The target was a chemotaxis phosphatase CheX-like domain-containing protein from Bacillota.

Target sequence: MDVKLINPFIDAIMNIMPQLGFQNVVKGKLSVGDQFVESKGITVLVGLTDQLRGNIAYNFTEATAMSIASKMMMGMPVATLDDLAQSAISELTNMVTGNAATRFEKDGLRVDISPPSLVVGEKFKLKVSSAKFLVVEMIADSLVIELNIGIE

Starting antibody Fv, with heavy chain (HC) and light chain (LC) each numbered sequentially: VH: EVQLVESGGGLVQPGGSLRLSCAASGFSVSIFSMHWVRQAPGKGLEWVARINPYRGTTRYADSVKGRFTISADTSKNTAYLQMNSLRAEDTAVYYCARPYGFFPHLPEVLLYWGQGTLVTVSS VL: DIQMTQSPSSLSASVGDRVTITCRASQDITYRGIPGLAWYQQKPGKAPKLLIYWASNLQSGVPSRFSGSGSGTDFTLTISSLQPEDFATYYCQQSSDSSITFGQGTKVEIK

Predicted complex (target, then binder):
Amino acid sequence: MDVKLINPFIDAIMNIMPQLGFQNVVKGKLSVGDQFVESKGITVLVGLTDQLRGNIAYNFTEATAMSIASKMMMGMPVATLDDLAQSAISELTNMVTGNAATRFEKDGLRVDISPPSLVVGEKFKLKVSSAKFLVVEMIADSLVIELNIGIE
Amino acid sequence: EVQLVESGGGLVQPGGSLRLSCAASGFSVSIFSMHWVRQAPGKGLEWVARINPYRGTTRYADSVKGRFTISADTSKNTAYLQMNSLRAEDTAVYYCARPYGFFPHLPEVLLYWGQGTLVTVSS
Amino acid sequence: DIQMTQSPSSLSASVGDRVTITCRASQDITYRGIPGLAWYQQKPGKAPKLLIYWASNLQSGVPSRFSGSGSGTDFTLTISSLQPEDFATYYCQQSSDSSITFGQGTKVEIK
């Protein structure tokens, strides 16, 4: 488990979230997960292939996802995780993962990413890795974005 | 602070070519769509082109289709408008603009504008 | 393409007057429940400035005397009490997946 493999994702969030209007973006808790993550409301799974292989799971509470979607949509109220809110969250994770992939390529590592897969609901278990994986909490204006990073 | 600065305008003969630049700061052109909007002297606003960096797509007004090409260079954080086969009716101030925020499948509104660059197409 | 028609093309008004400008789209411009309609102010020699987005939402920093209304094809910009700095040209704008179209403009002049 190489903690240097999480830095491109941290850097991607630190770059992207301020451009979407978030004023205070910081790294929070770093921890270790074991094989699975439990969805807290909506989870977006992205696969990595080529020279870096694995899965990234972006885990959000329903309230956090709705607040982020609202912010991305110029403050439009978001009352449910409808198709529009889900699309906003999916696009955010695609931006973050794509930015991280570009950062890996600058370090000489070719990485292909899959289209995002969304799971809506609580208490679903998603397999991130066959082994342990890194968990990083990123905090944007008090909203917690949990990254579950299973790269080998 | 978001800023857009256009350059490359000038006097050109009909049938000629010109390349406009829009230097961006305060954001990455790889994240947000970029637009060109023009205004002929004494006339209204006319949208010209859009590039969407995530979808890799471009869109053009019918009046410029086949003659103008919008592009972006992320290493220079700059958008471009290549204008070929210029006509007198292309004489205008050309603005670049960026929408507010990132809106999948929602109507775009143009929040940030440059000061414009004048293109004059005349013999 | 969706055509946008503003009315009137120009008007003369005094400070303190209530001003109403209309914009009609050639087809419904509602997208996912959101009207794809914005209003811009432009002063001579300056870039346009966003006033109203999605028909009725006031952009940050724009005075509350500006308001927008309407849906479907018919939209209105209202200035409740015209100020000296409001003498300008106003444009409506529609946005779709394929194109953006502006109205022809409404010039607001001092009487």

All structures and binding effects here were predicted from computer models of the interface, not measured.

We begin with LC R32E, in CDR-L1. Given this mutation, the binder was predicted to bind worse than the starting design, our first reference. Arginine and glutamate both lay against target L84, so the charge reversal may have mattered more than the packing, though HC F103 also lost touch with target M73. We kept the reference.

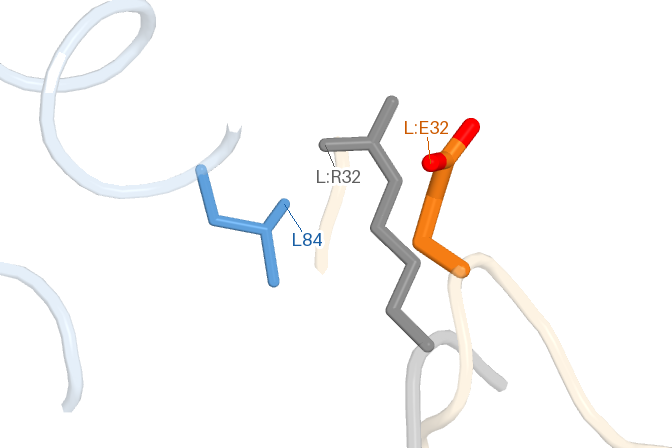
LC R32E beside target L84, with the old side chain gray, the new one orange and target residues blue. These views use one predicted model apiece and draw its polar contacts as dashes; the discussion ignores those that don't recur across predictions.

The sequence containing HC F102V, in CDR-H3, bound more tightly in the model. Phenylalanine had rested against target E91, whereas valine met target L20 and M95, and neighboring HC F103 took up contact with E91. The small branched side chain apparently fitted a hydrophobic spot that the ring had not used. This variant became the reference.

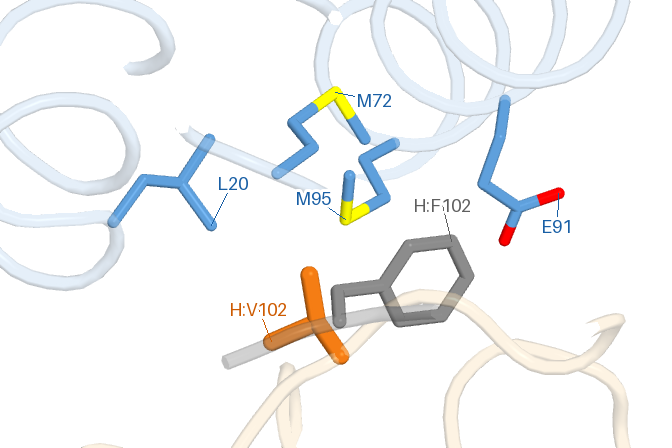
HC F102V with target L20, M72, E91 and M95.

After HC L106Q and LC I34K together, predicted binding moved sharply downward. The CDR-H3 leucine had covered target M73 and L84, but glutamine found no lasting partner. In CDR-L1, isoleucine had touched target M76, while lysine shifted to L84. Polar groups probably suited this greasy surface poorly, although we could not divide the blame. Neither mutation was kept.

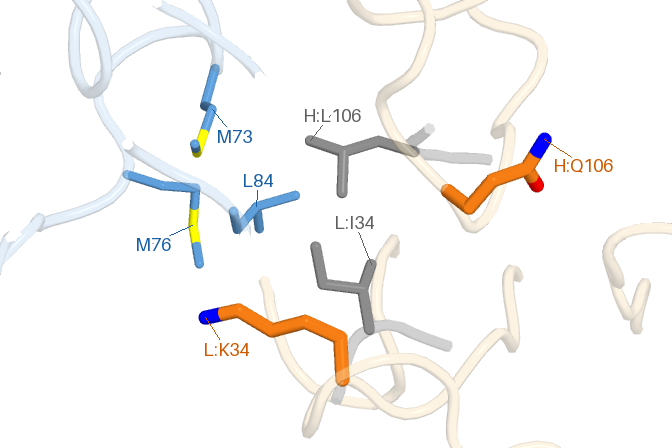
HC L106Q and LC I34K with target M73, M76 and L84.

Given HC I31L and HC H105G, the binder was expected to bind worse. In CDR-H1, leucine retained isoleucine's contacts with target I16 and Q19 and added M95. In CDR-H3, histidine had only grazed target S87, and glycine made no consistent contact. Glycine may have loosened the loop, but the contacts alone did not explain the decline. The reference stood.

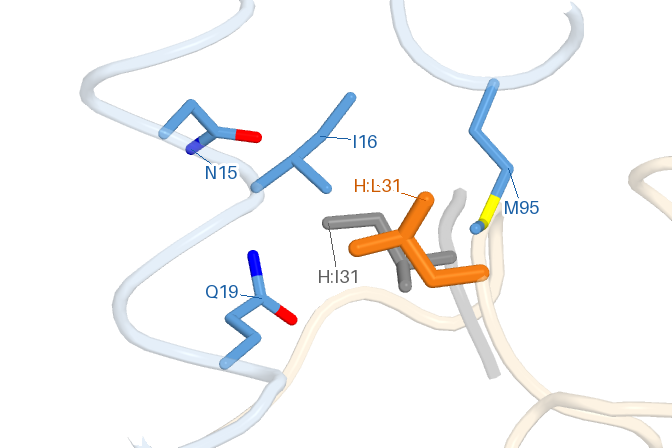
HC I31L with target N15, I16, Q19 and M95.

The sequence containing HC Y100Q bound with essentially unchanged tightness in the model. Glutamine leaned on target M74 just as tyrosine had, suggesting that this CDR-H3 position did not need an aromatic ring. Tyrosine stayed in the reference.

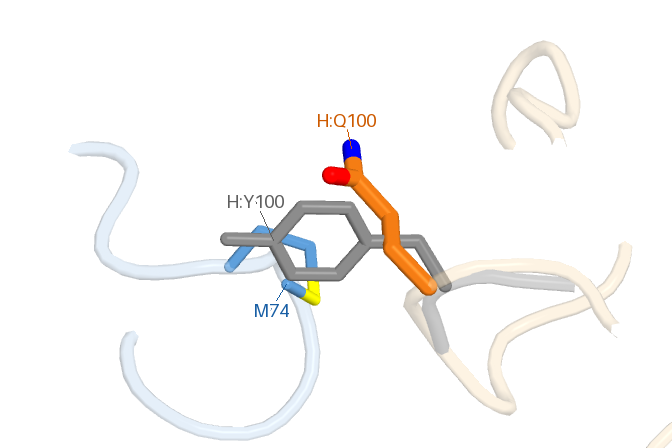
HC Y100Q beside target M74.

With HC Y54R and HC H105L, predicted binding moved upward. The CDR-H2 tyrosine had hydrogen-bonded to the backbone of target N94 and M95. Arginine gave up those bonds but stayed against M95 and formed a salt bridge with target E91. Meanwhile, leucine replaced histidine's glancing contact with S87 by packing against target L84. Either the charge pairing or the added hydrophobic contact could have helped, and both mutations entered the reference.

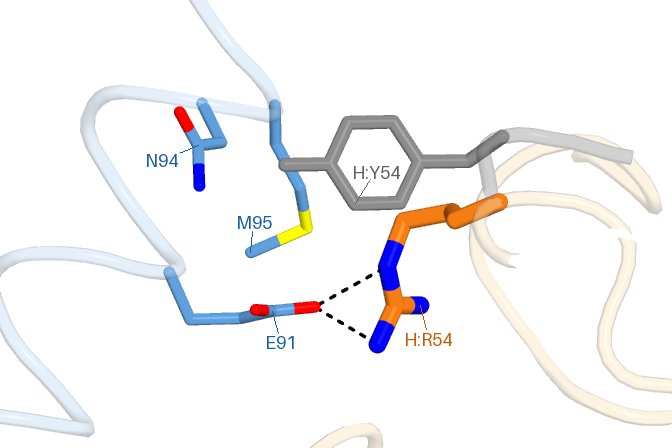
HC Y54R with target E91, N94 and M95.

Once given HC Y100E and LC I34P, the binder was expected to bind worse. Glutamate still touched target M74 and proline still touched target M76, so the contacts offered little explanation. An unwelcome negative charge or a constrained CDR-L1 backbone were both possible causes. We carried neither mutation forward.

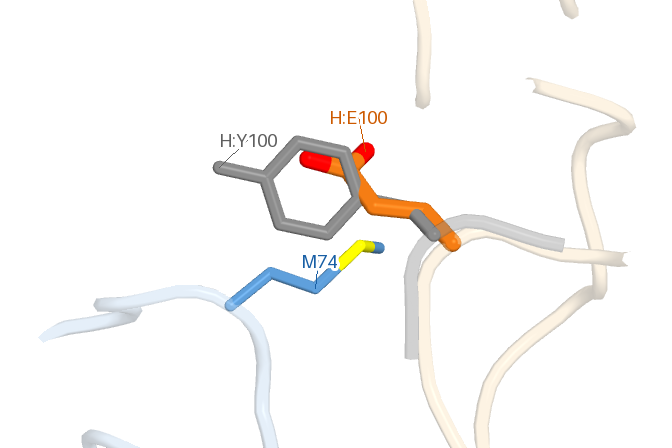
HC Y100E beside target M74.

The sequence containing HC I31L and HC Y100K bound more tightly in the model. In the reference, isoleucine now touched only target I16, whereas leucine reached I16, Q19 and M95. Lysine preserved tyrosine's contact with target M74, presumably through its long hydrocarbon stem. Notice that the same leucine had appeared in a less favorable variant, with a different partner and background, so we could not credit it alone. This pair made the new reference.

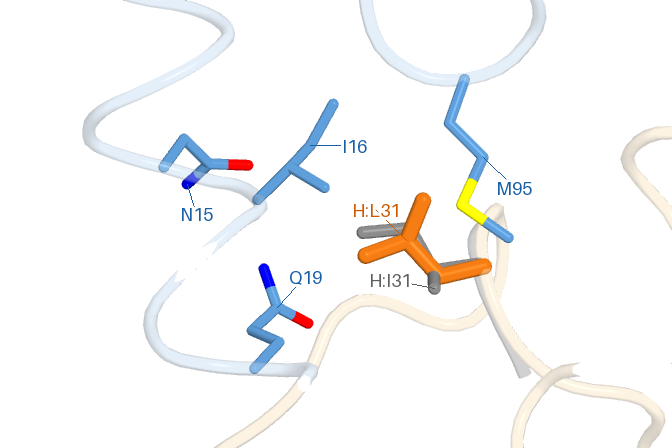
HC I31L with target N15, I16, Q19 and M95.

Following HC R54K and LC Y53R, predicted binding fell steeply. The model could no longer place the antibody reliably, leaving no new contacts to interpret. In the reference, HC R54 had paired with target E91 and lain against M95, while the framework residue LC Y53 had covered target M74. Lysine might not have reproduced arginine's geometry, or M74 might have needed that ring. The reference was unchanged.

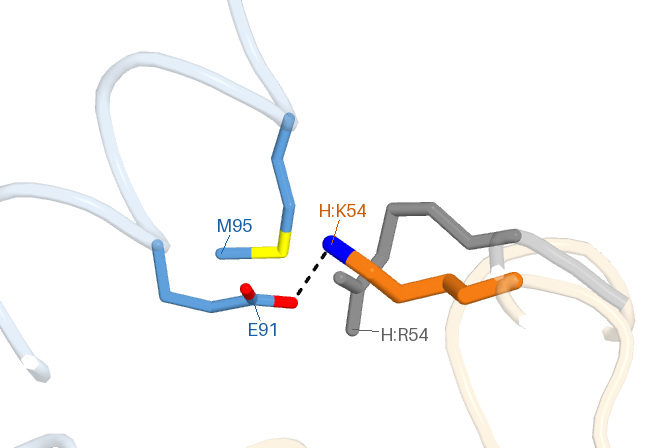
HC R54K with target E91 and M95.

Given LC R32N, the binder was predicted to bind about as well as before. Asparagine took over arginine's contact with target L84. A positive charge therefore seemed dispensable here, and the earlier glutamate result more likely reflected a cost of negative charge. We retained arginine.

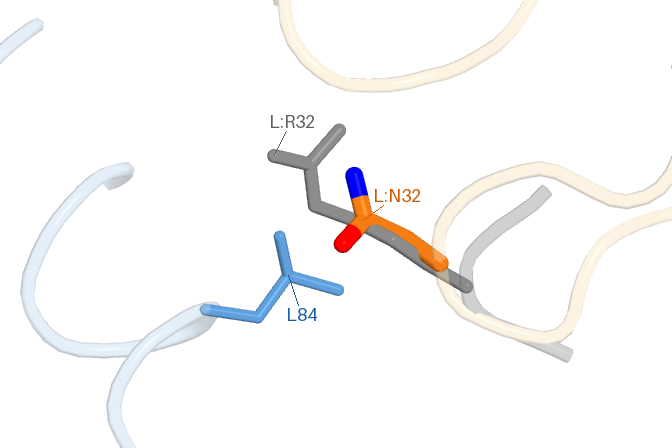
LC R32N beside target L84.

The sequence containing HC R55D, in CDR-H2, bound with much the same tightness in the model. Arginine had formed a salt bridge with target E91, while aspartate had no stable partner, and HC L106 also slipped off target L84. Perhaps the bridge was expendable because HC R54 already paired with that glutamate. The reference stayed.

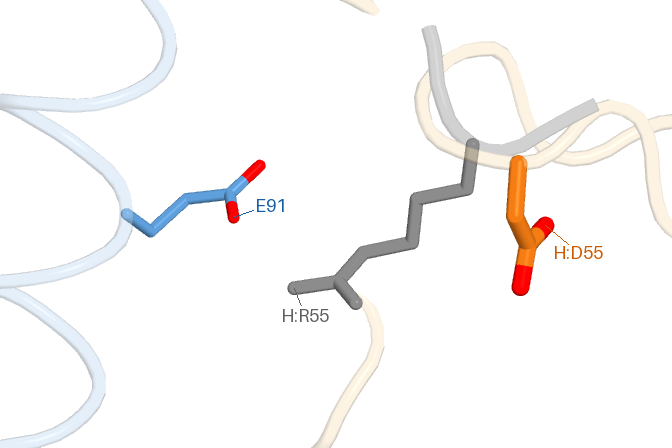
HC R55D near target E91.

After HC K100R and HC G101P, modelled binding moved far downward, and no trustworthy binding arrangement emerged. Lysine had rested on target M74, which glycine had only brushed. Since position 100 had accepted quite different side chains, proline distorting CDR-H3 was a plausible cause, but no variant tested it alone. Both mutations were dropped.

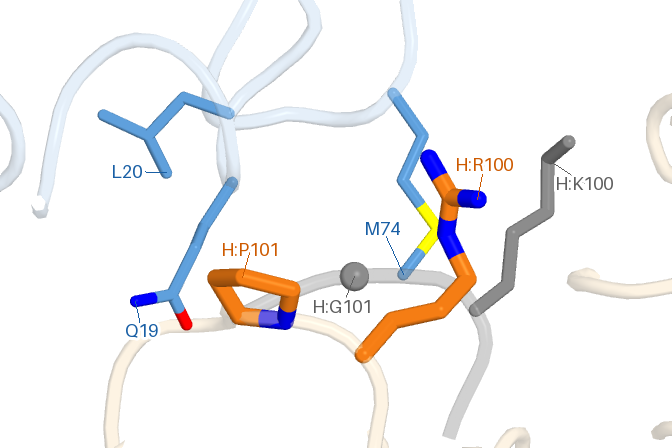
HC G101P and HC K100R with target Q19, L20 and M74.

With HC L106P, the binder was expected to bind worse. Leucine's contacts with target M73 and L84 disappeared, and proline supplied no dependable replacement. HC L105 picked up M73 and LC W54 picked up target M76, but these gains apparently did not compensate. Leucine remained.

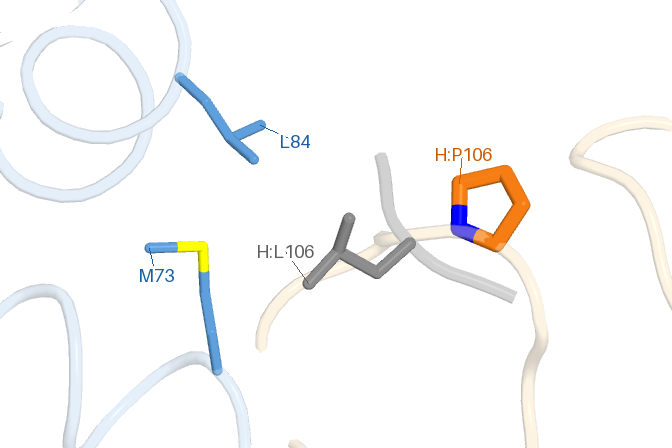
HC L106P with target M73 and L84.

The sequence containing HC L106W bound far more loosely in the model. Tryptophan retained target M73 but lost L84. Despite some new contacts nearby, HC V102 left target L20, HC R54 packed less against E91, and HC S28 lost a hydrogen bond to Q19. The bulky ring probably shifted the wider interface. Together with the glutamine and proline variants, this suggested that the site preferred leucine's size and shape as well as its hydrophobicity. We kept the reference.

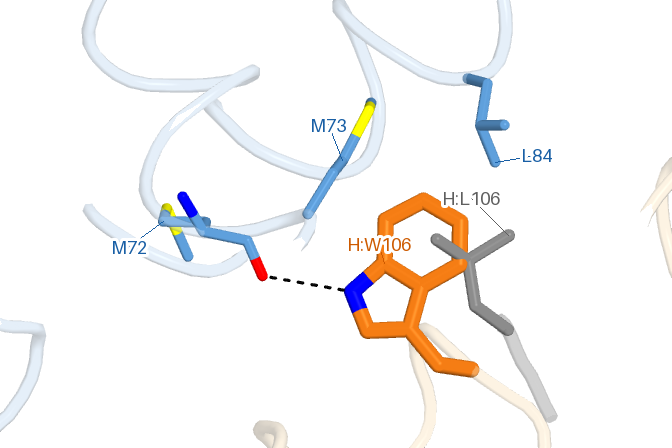
HC L106W with target M72, M73 and L84.

The best design overall thus carried HC I31L, Y54R, Y100K, F102V and H105L, with the LC unchanged. It was predicted to bind far better than the start, through a confidently modelled interface.

Final sequence: VH: EVQLVESGGGLVQPGGSLRLSCAASGFSVSLFSMHWVRQAPGKGLEWVARINPRRGTTRYADSVKGRFTISADTSKNTAYLQMNSLRAEDTAVYYCARPKGVFPLLPEVLLYWGQGTLVTVSS VL: DIQMTQSPSSLSASVGDRVTITCRASQDITYRGIPGLAWYQQKPGKAPKLLIYWASNLQSGVPSRFSGSGSGTDFTLTISSLQPEDFATYYCQQSSDSSITFGQGTKVEIK

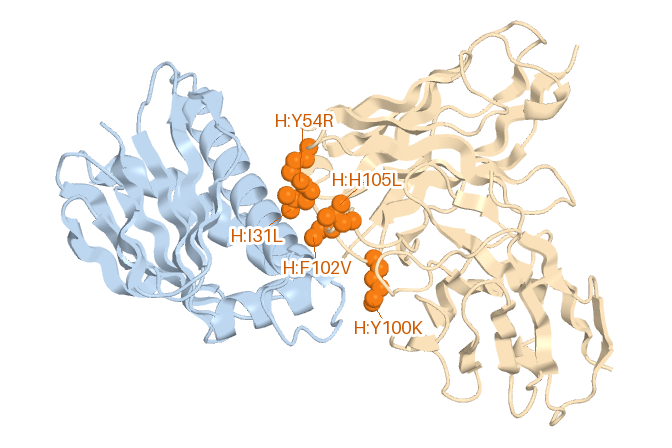
The final complex, with the target pale blue, the binder pale orange and side chains that differ from the start shown as orange spheres.

So what did this target want? The predictions favored well-fitted hydrophobic side chains against its largely helical, methionine-rich surface. That meant a small valine at HC 102 for target L20 and M95, and leucine at HC 106 for target M73 and L84. HC F103, never mutated, spanned the target surface from M73 to E91. Leucines at HC 31, facing target I16, Q19 and M95, and at HC 105, facing L84, belonged to favored pairs of mutations.

The favored polar contacts included HC R54 bridging to target E91 and HC S28 hydrogen-bonding to target Q19, while the additional bridge from HC R55 appeared optional. LC Y53 and W54 covered target M74, and LC I34 met target M76. HC 100 accepted tyrosine, glutamine or lysine, and LC 32 accepted arginine or asparagine.

The predictions argued against proline or a bulky ring at HC 106 and against glutamate at LC 32. From paired mutations, they also cautioned against polar replacements at HC 106 and LC 34, glycine or proline substitutions in the contact loops, glutamate at HC 100, and changing HC R54 and LC Y53 together.